The target is a DUF4177 domain-containing protein from Acidobacteriota.

Target sequence: MTKWQYRTVDWGEVRKIGAKVTGEDFIDANVDAGLNTIGSEGWELVGVYVDGYTEHRTNKGVELLSSSRYVKYTFKRVAPEQS

Starting antibody Fv, with the heavy and light chains each numbered sequentially: VH: EVQLQESGPSLVKPSQTLSLTCSVTGDSVSSGFWSWIRKFPGNKLEYMGYILYDGKARYHPSLKSRISITRDTSKNQYYLQLNSVTTEDTATYYCASVLDKVWGAGTTVTVSS VL: DIVLTQSPATLSVTPGDSVSLSCRASQSIYEDLHWYQQKSHESPRLLIKYAFSLESGIPSRFSGSGSGTDFTLSINSVETEDFGMYFCQQDYGAIDTFGGGTKLEIK

A model of the two together, with the target as the first chain:
């Protein structure tokens, strides 16, 4: 029976991994570089989702604000063999 | 558990090349990212650079002209070379995993005539 | 370089006291701030990742807070094993930087 191992990281972590690879702090390619790095260790991306919001109260009411830090990437790979 | 251990000379003469080895156990130097960090007298820390999983290296701009970070995957080791040292390079040198933020024990290097 | 400024340089306290250590960044680094402890003749030990996430095996008397430019490490009821150096580190940019450290010493 196949057993799965899961790993979840946020967009900020993916970006930072990518920035280490590219050497550039603020380029679009950093997300791809981060994802490719995680993938090179056998991880398959299985979901991207928003897992939180920030409330911002104004004189016009309450707004729900999302940010890239609430964006989560969940990966899977075949779990290591265990005795 | 990933573990890192620095080795190399404790004394280097000015103008020579400082060469250090980091031996890694519990993980592979061909995965992840691996760094060198130094602590000067007075406790100032400097991130010198790192080597990527594919063998490319990135360096602090102030050291770019005289630093080299390389690896040997068959020995599970990575290396620091710092050319043309001066007394201002006297420090404790650490190797560290970038992603796990685990450090070696450190090795003190004195640059002196 | 993103400059991290730690204050105070030295804190002299009695075991049982509660303390706060400050780290200020020269620009916003969001939550990409990490705290280390270094005792004499030991390597740095990671205490807190991402401003507030306590590492496994670290006593719950340690906590972190802050975001953006102002960060705090708090120790509730200092114990004798807590004396030593404390450093902050940012990894928001491709090249990391460190604060100058705070020495926690017995009064």
């Amino acid at each position: 029976m196949t057993k799965w191992q899961y790993r979840t990281v946020d967009w900020g972590e993916v970006r930072k991994i990518g920035a280490k690879v590219t050497g550039e702090d603020f380029i679009d390619a950093n997300v791809d570089a981060g994802l490719n790095t995680i993938g090179s260790e056998g991880w398959e991306l299985v979901g991207v989702y928003v897992d939180g919001y920030t409330e911002h109260r104004t004189n016009k009411g309450v707004e729900l604000l999302s940010s890239s830090r609430y964006v989560k990437y969940t990966f899977k790979r075949v779990a290591p063999e265990q005795s | 558990e990933v573990q890192l251990q620095e080795s190399g000379p404790s004394l280097v003469k000015p103008s020579q090349t400082l060469s250090l080895t980091c031996s890694v156990t519990g993980d592979s130097v061909s995965s992840g990212f691996w760094s060198w960090i130094r602590k000067f007298p007075g406790n100032k820390l400097e991130y010198m650079g790192y080597i990527l999983y594919d063998g490319k290296a990135r360096y602090h701009p102030s050291l770019k002209s005289r630093i080299s970070i390389t690896r040997d995957t068959s020995k599970n080791q990575y290396y620091l070379q710092l050319n043309s040292v001066t007394t201002e390079d006297t420090a404790t040198y650490y190797c560290a995993s970038v992603l796990d933020k685990v450090w070696g024990a450190g090795t003190t290097v004195t640059v002196s005539s | 370089d993103i400059v991290l400024t730690q204050s105070p340089a030295t804190l002299s306290v009695t075991p049982g006291d509660s303390v706060s250590l400050s780290c200020r960044a020269s620009q916003s680094i969001y939550e990409d701030l990490h705290w280390y402890q270094q005792k004499s003749h030991e390597s740095p030990r990671l205490l807190i990742k991402y401003a507030f996430s306590l590492e496994s095996g670290i006593p719950s008397r340690f906590s972190g807070s802050g975001s953006g430019t102002d960060f705090t490490l708090s120790i509730n009821s200092v114990e004798t094993e807590d004396f030593g150096m404390y450093f902050c580190q940012q990894d928001y940019g491709a090249i990391d930087t460190f604060g100058g450290g705070t020495k926690l010493e017995i009064k």

The structures and binding effects described here, however plausible, are computed predictions and have not been measured.

## Round 1: Light 31, 32 and 92

Substituting light Glu31 to Asn, light Asp32 to Met and light Tyr92 to Phe probably improves binding, and this variant becomes the template.

Glu31 forms a salt bridge with target Arg69, and Asp32 with target Lys16 and Arg69. These pairings disappear. Asn31 only grazes the target, while Met32 lies against target Gly12 and Lys16. Phe92 keeps the backbone hydrogen bond to target Arg15 and now packs on that residue instead of Phe26. Nonpolar contact may be worth more here than the salt bridges, although no single substitution can take the credit.

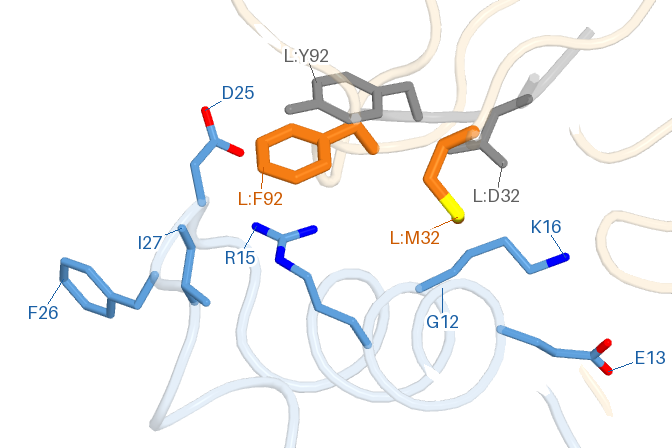
Light Tyr92 to Phe and light Asp32 to Met near target Gly12, Arg15, Lys16 and Phe26, with old side chains gray, new ones orange and target residues blue. In every panel, a dashed line is a polar contact in that particular model; only those that persist from model to model count as bonds in the text.

## Round 2: Heavy 50 and 58

According to the prediction, heavy Tyr50 to Leu with heavy Arg58 to Asn makes the antibody worse at holding the target. The template stays.

Both original CDR-H2 residues hydrogen-bond to the target's backbone, Tyr50 at Lys20 and Arg58 at Lys20 and Val21. Leucine still packs on Lys20 but has no polar group, and the shorter asparagine hardly reaches the target. Losing these bonds near the end of a target helix is a likely cause.

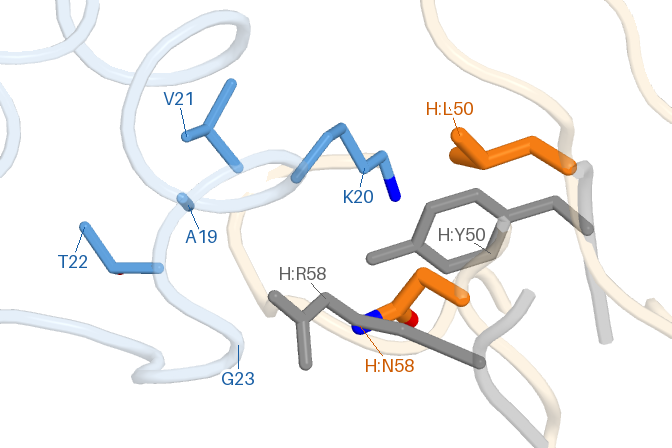
Heavy Arg58 to Asn and heavy Tyr50 to Leu beside target Lys20, Val21 and Gly23.

## Round 3: Light 50

Once light Tyr50 is changed to Gly, the antibody is expected to grip the target about as tightly as the template, which is retained.

This CDR-L2 tyrosine hydrogen-bonds to target Glu13, whereas glycine makes no lasting contact. The bond apparently adds little, perhaps because water can satisfy the same groups.

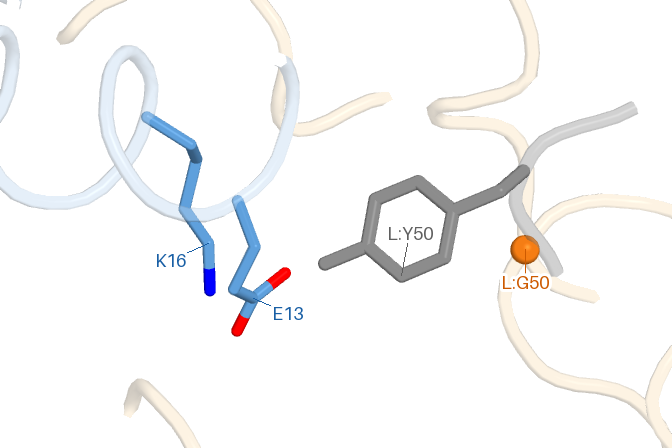
Light Tyr50 to Gly near target Glu13 and Lys16.

## Round 4: Heavy 50 and light 92

The variant carrying heavy Tyr50 to Asp and light Phe92 to Ala is predicted to bind far less tightly than the template and is dropped.

In the template, these aromatic rings rest on target Lys20 and Arg15, respectively. The variant cannot be placed reliably on the target, so its contacts are unknown. Both replacements are much smaller and one adds a charge, but their effects cannot be separated.

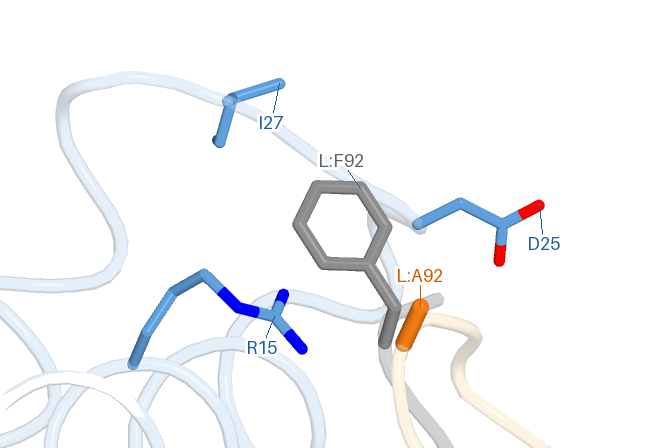
Light Phe92 to Ala with target Arg15, Asp25 and Ile27.

## Round 5: Light 50

Light Tyr50 to Ile is expected to leave the strength of the complex about unchanged, and the template keeps its tyrosine.

Isoleucine cannot form the hydrogen bond to target Glu13 and only brushes that residue. Together with the glycine result, this suggests that the position needs neither a ring nor a hydroxyl.

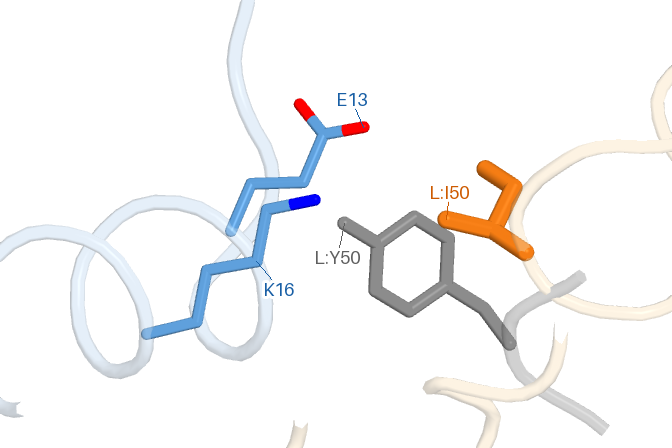
Light Tyr50 to Ile near target Glu13 and Lys16.

## Round 6: Heavy 50

Heavy Tyr50 to Phe probably impairs binding and is not kept.

Only the hydroxyl is removed. The ring still packs on target Lys20, but the hydrogen bond to its backbone is gone and the pose shifts. Heavy Phe33 loses its packing on target Val21, heavy Arg58 on target Gly23, and light Tyr30 on target Trp11. The hydroxyl therefore seems to help position the antibody.

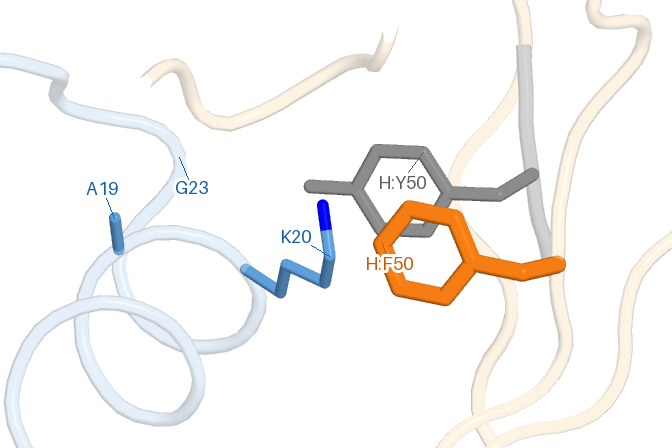
Heavy Tyr50 to Phe beside target Ala19, Lys20 and Gly23.

## Round 7: Light 92, 95 and 96

The prediction is that light Phe92 to Leu, light Ile95 to Phe and light Asp96 to Leu together make the antibody worse at holding the target. The template is unchanged.

Within CDR-L3, Leu92 preserves the backbone bond to target Arg15 and packs on target Arg15 and Phe26. Position 95 has only marginal contact with target Lys20 before and after. Leu96, however, gives up the salt bridge to that lysine, and light Met32 loses its packing on target Lys16. Leaving Lys20 without its acidic partner is a plausible cause, though it is not tested alone.

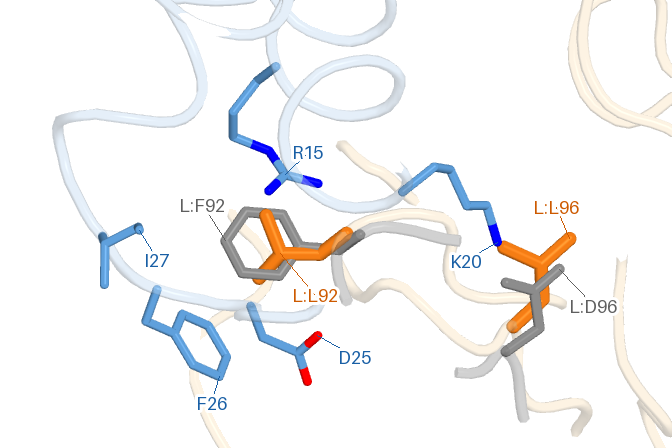
Light Phe92 to Leu and light Asp96 to Leu with target Arg15, Lys20 and Phe26.

## Round 8: Light 93 and 94

With light Gly93 to Thr and light Ala94 to Val, the antibody is predicted to grip the target more tightly than the template does. This variant is the new template.

Gly93 scarcely meets the target, whereas Thr93 packs on target Asp25 and Phe26. Val94 keeps the alanine's backbone bond to target Lys20, adds one to Asp25, and extends the packing from Gly23 to Ala19, Glu24 and Asp25. Light Tyr30 also gains a hydrogen bond to the backbone of target Arg69. The β-branched pair appears to fill space along the target loop, and may also stiffen CDR-L3.

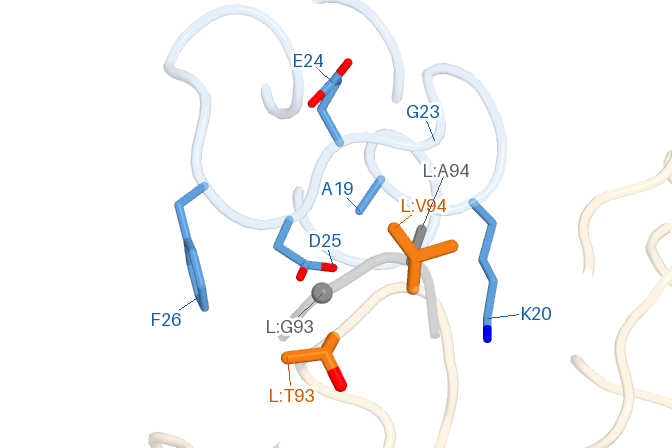
Light Ala94 to Val and light Gly93 to Thr against target Ala19, Lys20 and the loop from Gly23 to Phe26.

## Round 9: Heavy 50, light 30 and light 93

The variant combining heavy Tyr50 to Asp, light Tyr30 to Glu and light Thr93 to Asn binds far less tightly than the template in the prediction, and is set aside.

The substitutions remove the tyrosine at target Lys20, the ring lying on target Trp11, Gly12 and Arg69, and the threonine against target Asp25 and Phe26. No dependable pose emerges to show what replaces these contacts. Heavy Asp50 is shared with round 4, which makes it a suspect without proving it responsible.

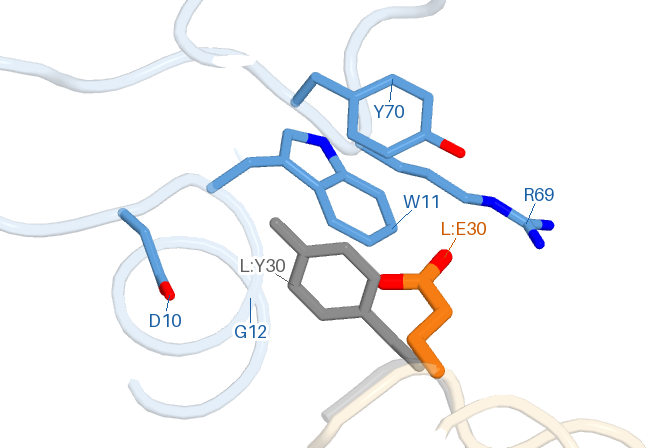
Light Tyr30 to Glu, with the variant laid onto the earlier design's pose, near target Trp11, Gly12 and Arg69.

## Round 10: Heavy 101

Heavy Lys101 to Tyr is expected to strengthen the complex, and the template takes on this substitution.

The CDR-H3 lysine places a positive charge close to target Lys16. Tyrosine removes that charge and hydrogen-bonds to Lys16 instead. Nearby, heavy Val98 gains packing on target Lys16 and Lys20, and heavy Leu99 on target Ile17, although light Tyr30 loses its bond to target Arg69. Relief of the repulsion plausibly lets CDR-H3 settle against the helix.

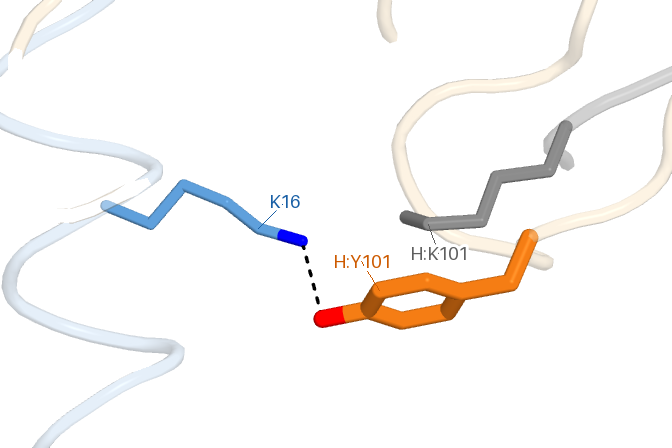
Heavy Lys101 to Tyr beside target Lys16.

## Round 11: Heavy 30

Heavy Ser30 to Ala probably makes no difference to binding, so the serine stays.

Neither residue keeps any contact with the target from this CDR-H1 position, and the hydroxyl has no evident role in recognition.

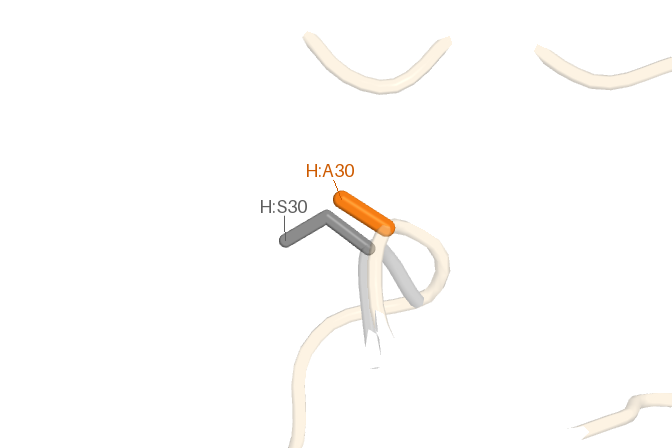
Heavy Ser30 to Ala, with no target residue close enough to be drawn.

## Round 12: Heavy 53 and light 96

According to the prediction, heavy Tyr53 to Ile with light Asp96 to Arg leaves the antibody worse at holding the target. Neither is carried forward.

The antibody adopts a different pose. Tyr53 packs on target Val21 and Thr37, whereas Ile53 sits against target Lys20 and Gly23. The charge reversal at light 96 abolishes the salt bridge to target Lys20 and brings a positive charge near target Lys16. As in round 7, the result suggests a preference for an acid here, but the accompanying substitution may contribute.

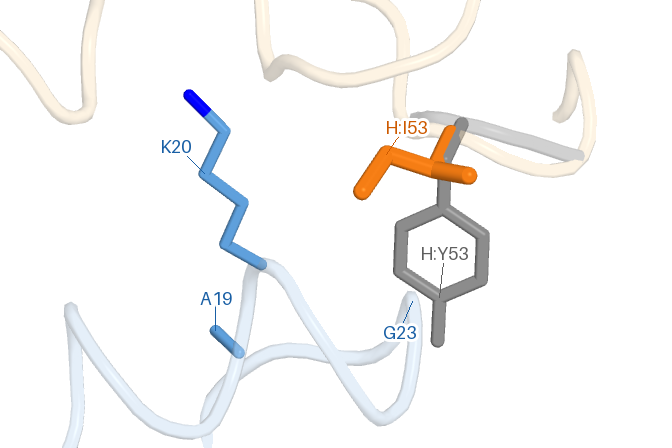
Heavy Tyr53 to Ile, with the old binder laid onto the new pose, near target Ala19, Lys20 and Gly23.

## Round 13: Heavy 50 and light 52

After heavy Tyr50 to Leu and light Phe52 to Trp, the modelled grip on the target is about as tight as the template's. The template remains.

Leu50 again packs on target Lys20 without the backbone hydrogen bond, and heavy Tyr53 loses its packing on target Val21. Meanwhile, Trp52 lies against target Arg69 and Tyr70, where phenylalanine only skims Tyr70. The larger ring may offset a loss at heavy 50. Alternatively, leucine may cost little, which would point to heavy Arg58 to Asn as the main problem in round 2.

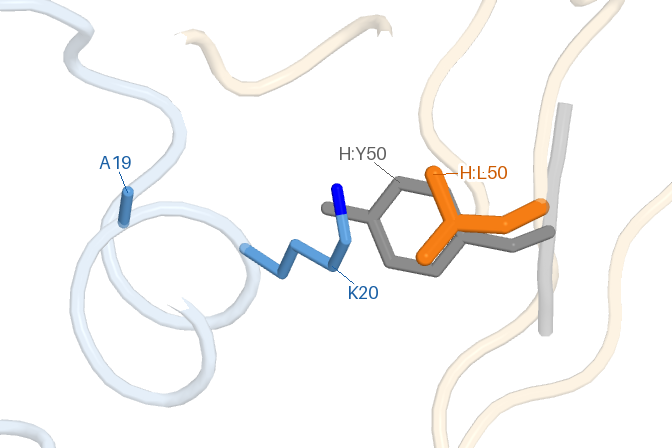
Heavy Tyr50 to Leu beside target Ala19 and Lys20.

## Round 14: Light 92

The light Phe92 to Tyr variant is predicted to bind about as tightly as the template, which keeps Phe92.

Both residues pack on target Arg15 and Phe26 and make the same backbone bond to Arg15. Since restoring the starting tyrosine changes so little, the gain in round 1 more likely comes from light 31, light 32 or both.

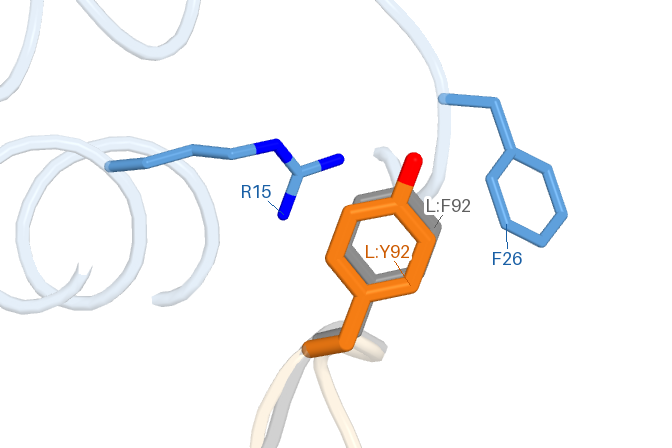
Light Phe92 to Tyr against target Arg15 and Phe26.

## Round 15: Heavy 50

Heavy Tyr50 to Glu is expected to weaken the complex greatly and is discarded.

Glutamate packs on target Lys20 and even forms a salt bridge with it, but loses the hydrogen bond to its backbone. Packing of heavy Tyr53 on target Val21 and of heavy Val98 on target Lys16 also goes, as does a bond from light Asn31 to target Asp10. Lys20 already pairs with light Asp96, so another carboxylate may not repay the cost of shedding its water. This would also fit the variants containing heavy Asp50.

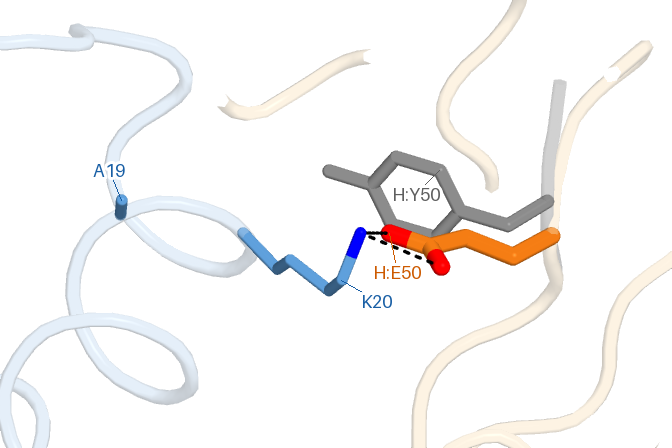
Heavy Tyr50 to Glu beside target Ala19 and Lys20.

## Round 16: Heavy 99

Heavy Leu99 to Trp probably impairs binding, and the leucine is retained.

Leucine packs on target Ile17, while tryptophan reaches target Arg7 and Ile38 as well. Elsewhere, heavy Phe33 gains packing on target Thr37, but heavy Tyr53 loses target Val21 and light Asn31 loses its bond to target Asp10. The contacts do not clearly explain the outcome, though the bulky ring may disturb the overall fit.

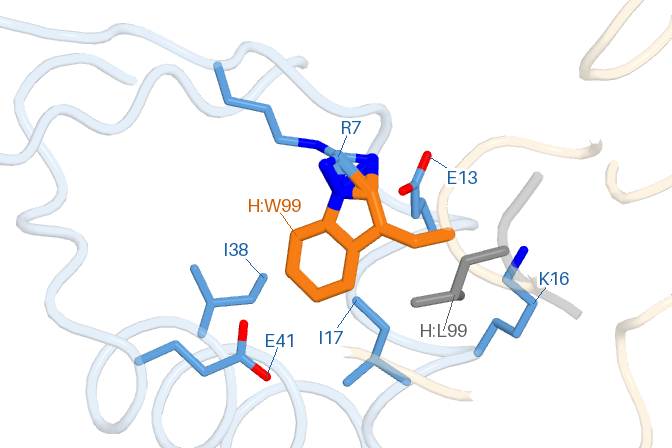
Heavy Leu99 to Trp among target Arg7, Ile17 and Ile38.

## The resulting design

The best design is the template from round 10. It carries light Asn31, Met32, Phe92, Thr93 and Val94, together with heavy Tyr101. It is predicted to bind far better than the starting antibody, with moderate confidence in the modelled interface.

Final sequence: VH: EVQLQESGPSLVKPSQTLSLTCSVTGDSVSSGFWSWIRKFPGNKLEYMGYILYDGKARYHPSLKSRISITRDTSKNQYYLQLNSVTTEDTATYYCASVLDYVWGAGTTVTVSS VL: DIVLTQSPATLSVTPGDSVSLSCRASQSIYNMLHWYQQKSHESPRLLIKYAFSLESGIPSRFSGSGSGTDFTLSINSVETEDFGMYFCQQDFTVIDTFGGGTKLEIK

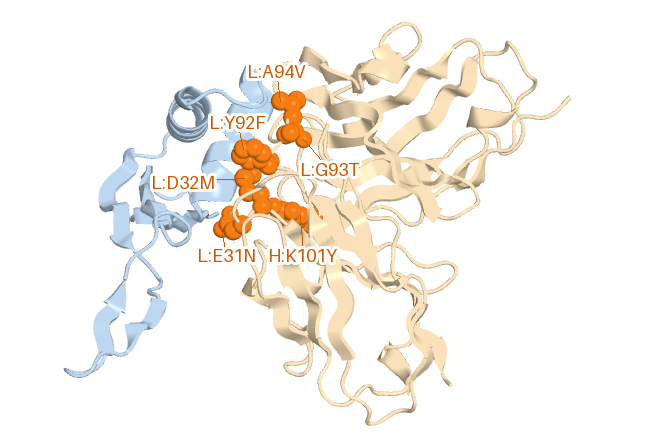
The whole final complex, with the target pale blue, the binder pale orange and the side chains that differ from the start as orange spheres.

## What the target asks of a binder

The predictions favor an interface centered on the target's helical Lys16 and Lys20. Each has an acidic partner, light Asp91 and light Asp96 respectively, with uncharged residues around it. At Lys16, these include light Met32 and the hydrogen-bonding heavy Tyr101. At Lys20, tyrosine is the preferred residue at heavy 50, where it joins heavy Arg58 in bonding to the target's backbone. Heavy Phe33 and Leu99 cover target Ile17.

Along the target loop from Gly23 to Phe26, the favored arrangement is compact, branched side chains at light 93 and 94, beside either Phe or Tyr at light 92. Light 50 and heavy 30 tolerate the replacements tried.

The predictions argue against an acid at heavy 50, a positive charge near target Lys16 and tryptophan at heavy 99, and less directly against removing light Asp96 or heavy Arg58. On this target, an added salt bridge or a larger side chain appears useful only if the surrounding fit survives.